User: What surface does this minibinder cover on its target, a thioredoxin domain-containing protein from Archangiaceae?

Target: MSSKSSLDVSLTVLDPPGGWINAPVHVHDLHGRPVLLYFWTERFASSQSQFPRLQSLVREFIPRGLQVIGVHVPMKGQAPDQAMDTNDIEATVKRLGFHHPVAVDDCSIAQAYGVRGTPAYLVFDESLKLRLRVMGDESLEEVLRPLLERLTSAESTAGASAP

Starting binder: PLTAAEIRRRLQRRLERAGVPARVRVSQDGDVITIRIALIDDRGEEHPRMKFEFKAEDMSLDLHDGWVEVLARQR

Predicted starting complex, target first:
Amino acid sequence: MSSKSSLDVSLTVLDPPGGWINAPVHVHDLHGRPVLLYFWTERFASSQSQFPRLQSLVREFIPRGLQVIGVHVPMKGQAPDQAMDTNDIEATVKRLGFHHPVAVDDCSIAQAYGVRGTPAYLVFDESLKLRLRVMGDESLEEVLRPLLERLTSAESTAGASAP
Amino acid sequence: PLTAAEIRRRLQRRLERAGVPARVRVSQDGDVITIRIALIDDRGEEHPRMKFEFKAEDMSLDLHDGWVEVLARQR
Repeated sequence: MSSKSSLDVSLTVLDPPGGWINAPVHVHDLHGRPVLLYFWTERFASSQSQFPRLQSLVREFIPRGLQVIGVHVPMKGQAPDQAMDTNDIEATVKRLGFHHPVAVDDCSIAQAYGVRGTPAYLVFDESLKLRLRVMGDESLEEVLRPLLERLTSAESTAGASAP
Repeated sequence: PLTAAEIRRRLQRRLERAGVPARVRVSQDGDVITIRIALIDDRGEEHPRMKFEFKAEDMSLDLHDGWVEVLARQR
């Protein structure tokens, strides 16, 4: 579509070439609840300052209906023949205490959703339409929380354009 | 709803009041608003820090004020 906006994106494909850590996700099962899709690398994990903030947000909103999916993306500048070791990624996910699904990507999922760098955070509404894309390294709580609050309110069916 | 120009002006003014040297650029394409913020260093060079893309219907300047405060704290 020639008039397609940068947020005219639906969550339709999640087929990680490296498979899934924790439970696999079938996209058609995601309808009816908002989704946070976040993209990360080893650098993000090693910083340690951003994971506790993300963890806290995830712990608060998953019981409120948010579906959370992580996507591990290869580090920029890594040699092409350096295959990502899924076992190392899985060990990192376990060490960080993440229990939600994590897709192991080769950058194809990132490209499909317009992600050019990490960390990146994409919020989809209950109809799996993209509402927010954030690329940058700070202020996760202040940026994500207001939209997550609106999308996960107990009366969130009204949140579909009830401004 | 606020226009791209009004959003840019309000964010730029708030960054200036907080003493944060920054360049705010806002564009709108249909119902999507894009905000780009670059910090300006002592030599006047811009350094991109953040990009936000969201639906105009989700816009609230109160929601984005906290984000401005975080940038101000990181100067």

Expert: It lies along the target strand R131–G136, the following loop and the helix carrying V143, P146 and R150, and also touches S5–L7. All structures and changes in binding here are predictions, not measurements.

User: How do binder mutations V32→F and L63→Y compare with the start?

Expert: Together they probably underperform it, so the start remains the incumbent, the best design so far. Binder V32 rests against target S5 and L7, and binder L63 against target P146. Aromatic rings may crowd either spot, but the variant has no reliable placement.

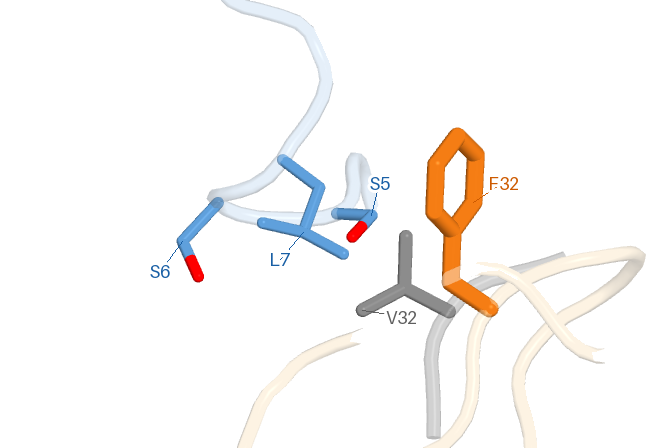
V32→F near target S5, S6 and L7, with the old side chain gray, the new one orange and target residues blue. Here and below, any dashes link polar atoms that lie close in one sampled model; the text goes by what most predictions agree on, which may be fewer bonds.

User: With V32→R and E57→K, would binding suffer?

Expert: Yes, predicted binding suffers badly. Binder E57 forms a salt bridge with target R131, which lysine could repel, while arginine adds bulk beside target L7. No dependable complex emerges, and neither mutation can be blamed alone.

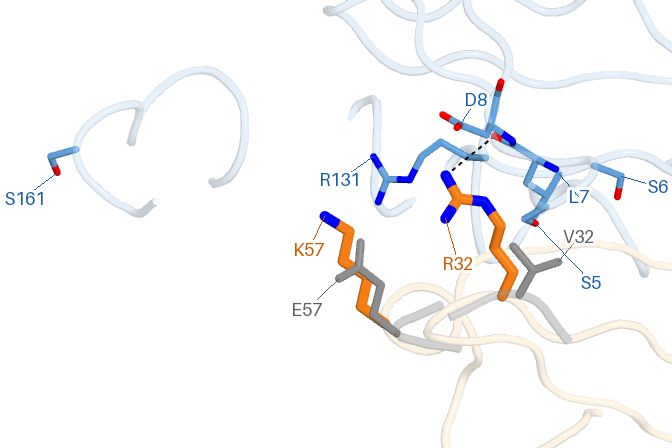
V32→R and E57→K near target S5, L7 and R131.

User: Does E53→N hurt binding?

Expert: Yes, it is predicted to hurt greatly. E53, on the binder's third strand, hydrogen-bonds to target S6, touches L7, and holds R133 through both backbone pairing and a salt bridge. Asparagine may be too short for the side-chain contacts, though its position is uncertain.

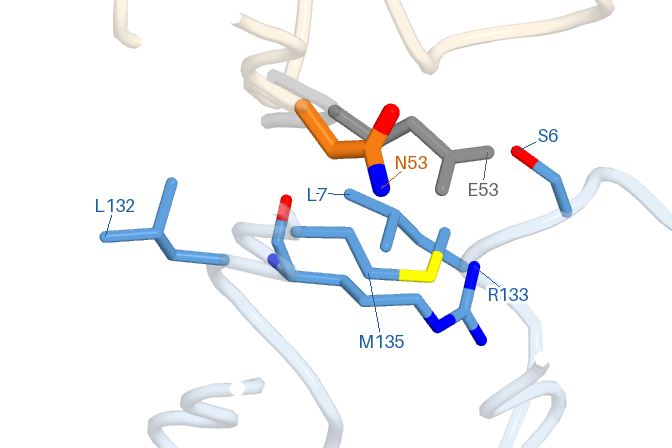
E53→N, overlaid on the incumbent's pose, near target S6, L7 and R133.

User: What is the impact of D58→A?

Expert: Predicted binding strength decreases. From a binder loop, D58 forms salt bridges with target R131 and R150 and touches L147. The new arrangement is unresolved, but alanine has no charge to offer those arginines.

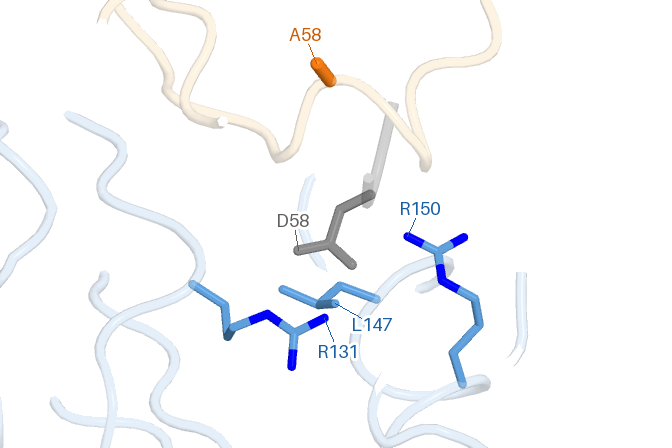
D58→A, overlaid on the incumbent's pose, near target R131, L147 and R150.

User: How does K51→I compare with the incumbent?

Expert: It probably matches the incumbent, which stays. Both residues lie against target M135 and hydrogen-bond to it backbone to backbone, an interaction that needs no particular side chain.

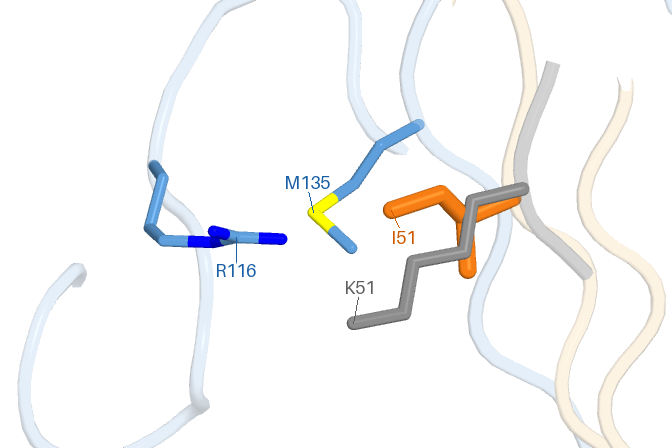
K51→I near target R116 and M135.

User: Would binding suffer with V32→Y?

Expert: Yes, a large loss is expected. This round isolates the position, on the binder's second strand. Although the variant cannot be placed confidently, the space by target S5 and L7 seems to suit valine better than larger residues.

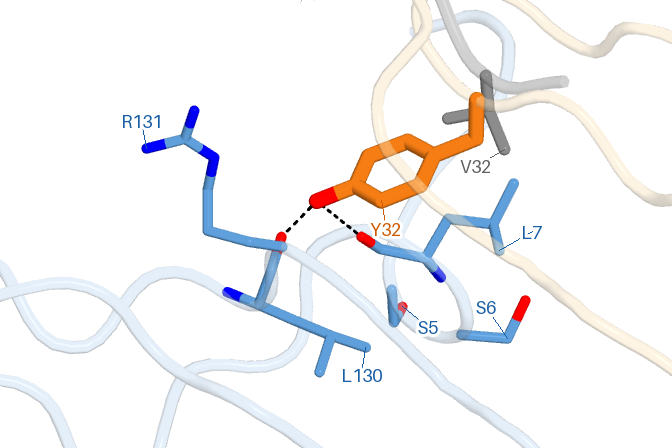
V32→Y near target S5, S6 and L7.

User: Does M50→R hurt?

Expert: Yes, it hurts modelled binding. Binder M50 lies against target G136 and E138. Arginine might seem suited to that acidic loop, but there is no trustworthy pose to explain the loss.

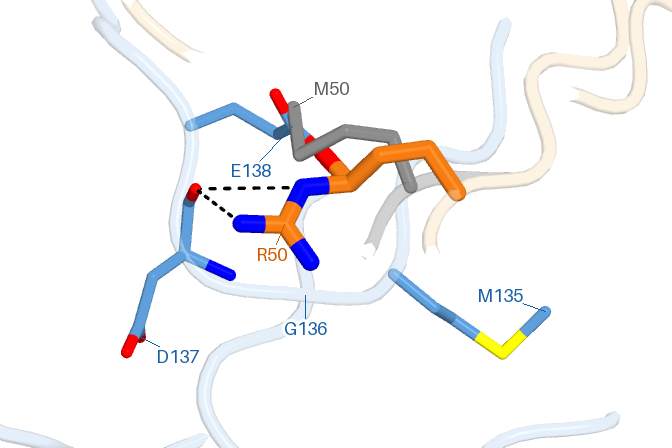
M50→R near target G136, D137 and E138.

User: Identify the impact of F52→D.

Expert: Computed binding strength falls sharply. Binder F52 covers target V134 and V143. Burying a charge against these nonpolar residues is probably costly, though the resulting geometry is unclear.

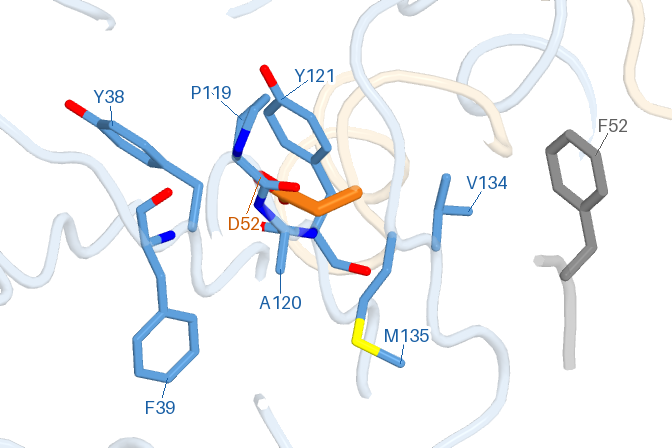
F52→D, overlaid on the incumbent's pose, near target V134 and M135.

User: Evaluate E53→S with L63→Y.

Expert: The pair probably underperforms the incumbent. Serine may fall short of target S6 and R133, and tyrosine alters the side chain facing target P146. Their effects cannot be separated, and the new contacts are uncertain.

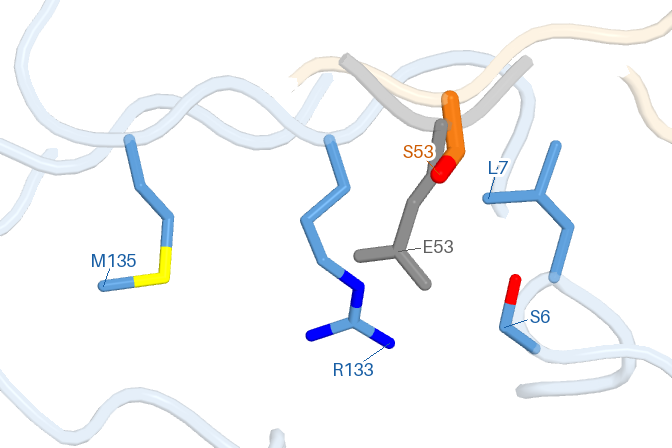
E53→S near target S6, L7 and R133.

User: If M50→L were made, would binding suffer?

Expert: No, it is predicted to hold steady, and methionine stays. Leucine only grazes target M135, G136 and E138, suggesting that close packing on this stretch is dispensable.

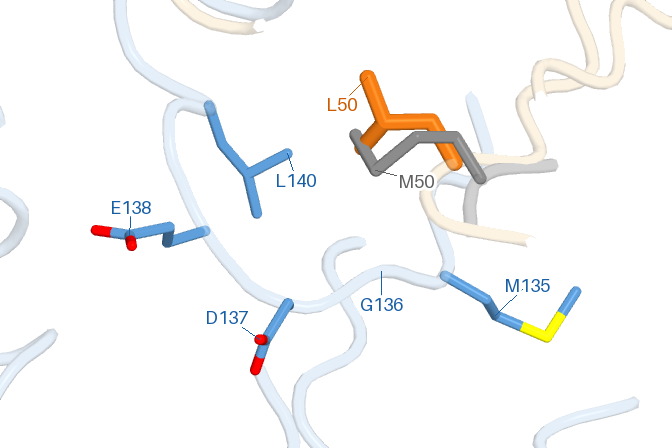
M50→L near target M135, G136 and E138.

User: Does W67→I hurt binding?

Expert: No, it helps predicted binding greatly and is carried forward. On the binder's second helix, tryptophan presses against target V143, which isoleucine merely brushes. Binder D62, E69 and V70 gain contacts with target P146, E142 and L140, respectively, while a few others lapse. The smaller residue may let the helix settle more closely.

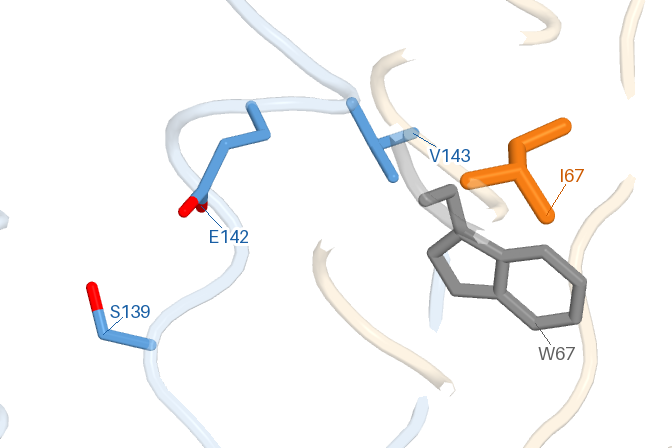
W67→I near target S139, E142 and V143.

User: What impact do F54→Q and D58→W have?

Expert: Predicted binding strength decreases against the new incumbent. Glutamine keeps phenylalanine's contact with target L132. Tryptophan lies against target R131, L147 and L151 but gives up the salt bridges to R131 and R150. That loss, the added polarity at binder position 54, or both may be responsible.

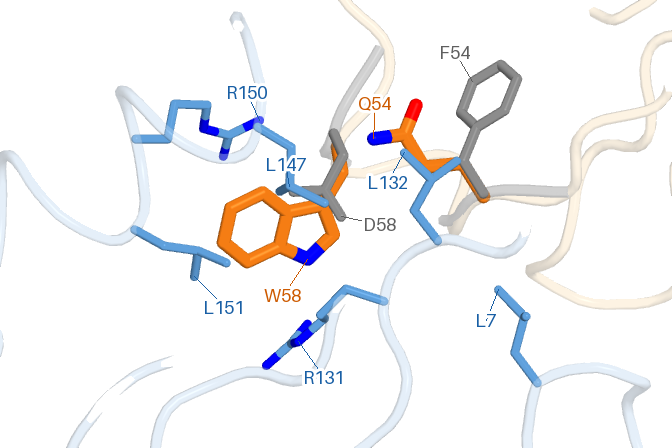
F54→Q and D58→W near target R131, L132, L147 and R150.

User: How does F52→V compare with the incumbent?

Expert: It probably outperforms it by a wide margin, and is kept. Valine touches target V134 and V143 just as phenylalanine does. Binder M50 now reaches target V143, while binder K51 and F54 loosen against target M135 and L132. A compact, strand-favoring residue may fit better, though the contacts hardly explain so large a gain.

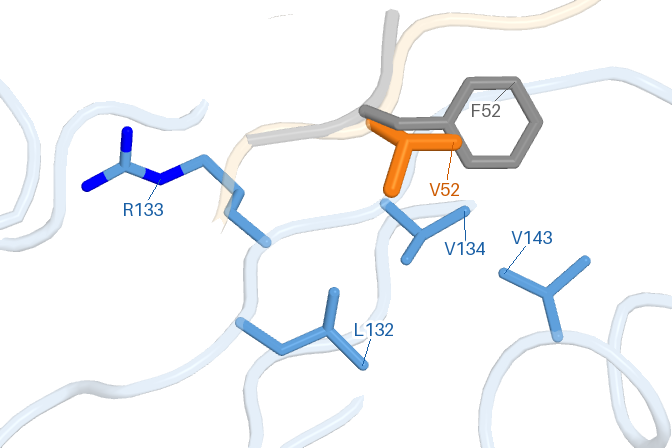
F52→V near target V134 and V143.

User: Would binding suffer with D58→K?

Expert: Yes, it is expected to suffer. Lysine still touches target R131 and keeps a backbone hydrogen bond to R150, but the salt bridges disappear. As in earlier rounds, these arginines appear to prefer an acidic partner.

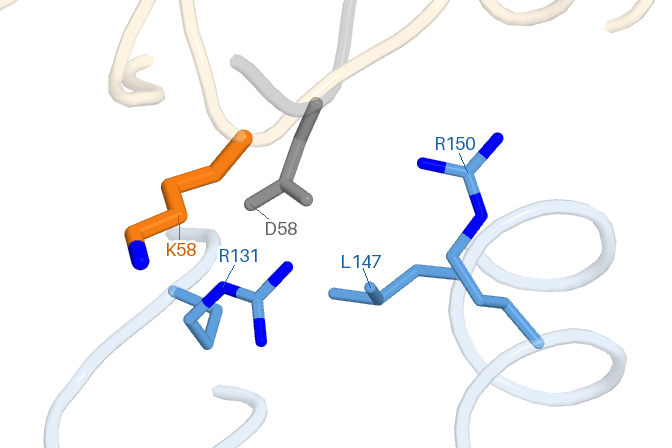
D58→K near target R131, L147 and R150.

User: Does D62→G hurt?

Expert: No, computed binding is essentially unchanged, and the incumbent stays. Glycine loses contact with target P146, but binder L61 meets target P146 and L147, perhaps compensating. Binder D58 also loses its bonds to target R150, so that particular pairing may be expendable.

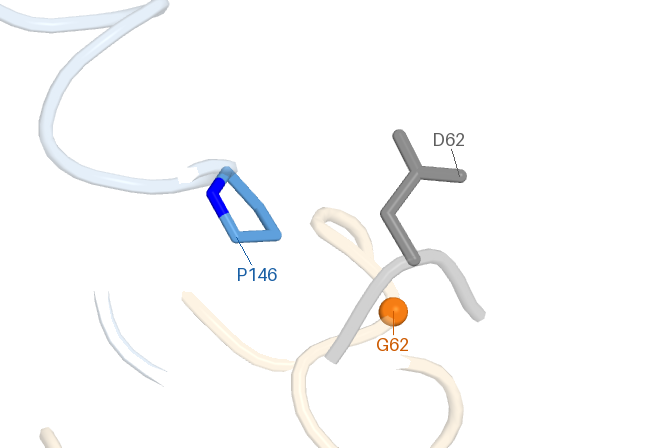
D62→G near target P146.

User: Identify the impact of F54→I with H64→I.

Expert: Predicted binding strength increases, and both are carried forward. Binder I54 sits against target L132, which the incumbent's phenylalanine only skims. Binder position 64 has no lasting target contact before or after, while binder R49 and L71 gain packing against target E138. Either mutation could contribute.

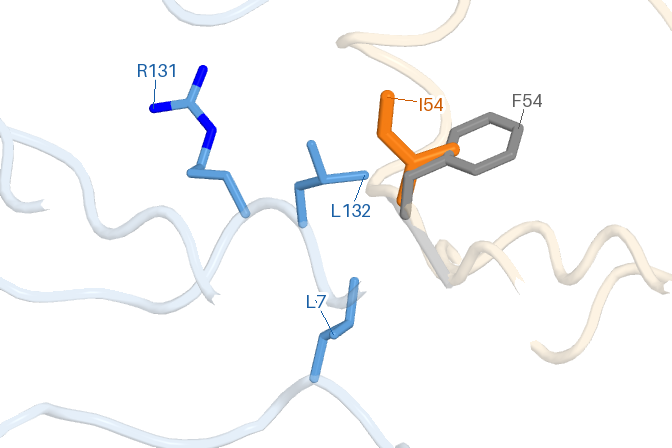
F54→I near target L7, R131 and L132.

User: Evaluate E53→Q against the incumbent.

Expert: It probably matches it, so glutamate stays. Glutamine keeps the contact with target L7 and the backbone pairing with R133, replaces the salt bridge with a hydrogen bond, and bonds to the backbone of target S5 instead of to S6. Given the asparagine result, reach seems to matter more than charge.

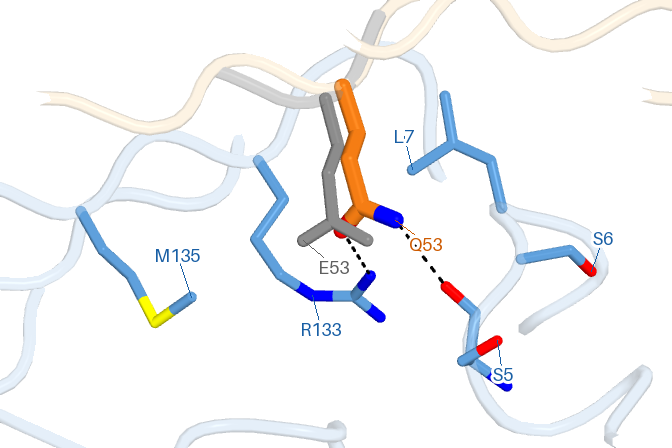
E53→Q near target S5, S6, L7 and R133.

User: Which design ranks highest, and what does this target want?

Expert: The design carrying F52→V, F54→I, H64→I and W67→I is predicted to bind far better than the start, with a confidently modelled interface.

Final binder: PLTAAEIRRRLQRRLERAGVPARVRVSQDGDVITIRIALIDDRGEEHPRMKVEIKAEDMSLDLIDGIVEVLARQR

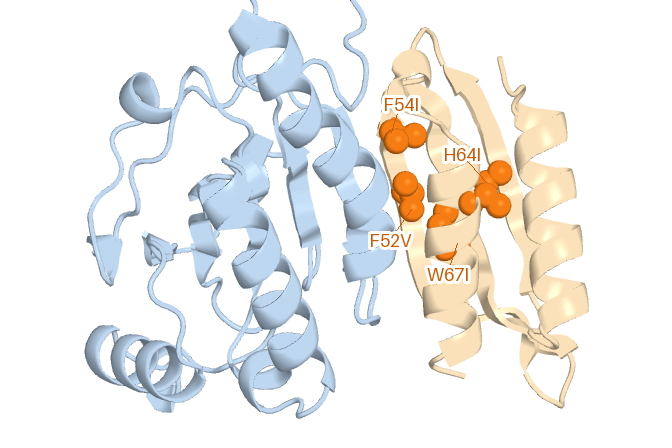
The final complex, with the target pale blue, the binder pale orange and side chains that differ from the start as orange spheres.

The predictions favor a binder strand whose positions 51, 53 and 55 pair with the backbone of target M135, R133 and R131. They favor compact nonpolar side chains at binder 32, 52 and 67, facing target L7, V134 and V143, and possibly at binder 54, facing target L132. Binder 53 does best with a long polar residue, glutamate or glutamine, and binder 58 with an acid beside target R131 and R150.

They disfavor bulk at binder 32, large aromatics at 52 and 67, an acid at 52, short residues at 53, arginine at 50, and removing or reversing the charge at 58.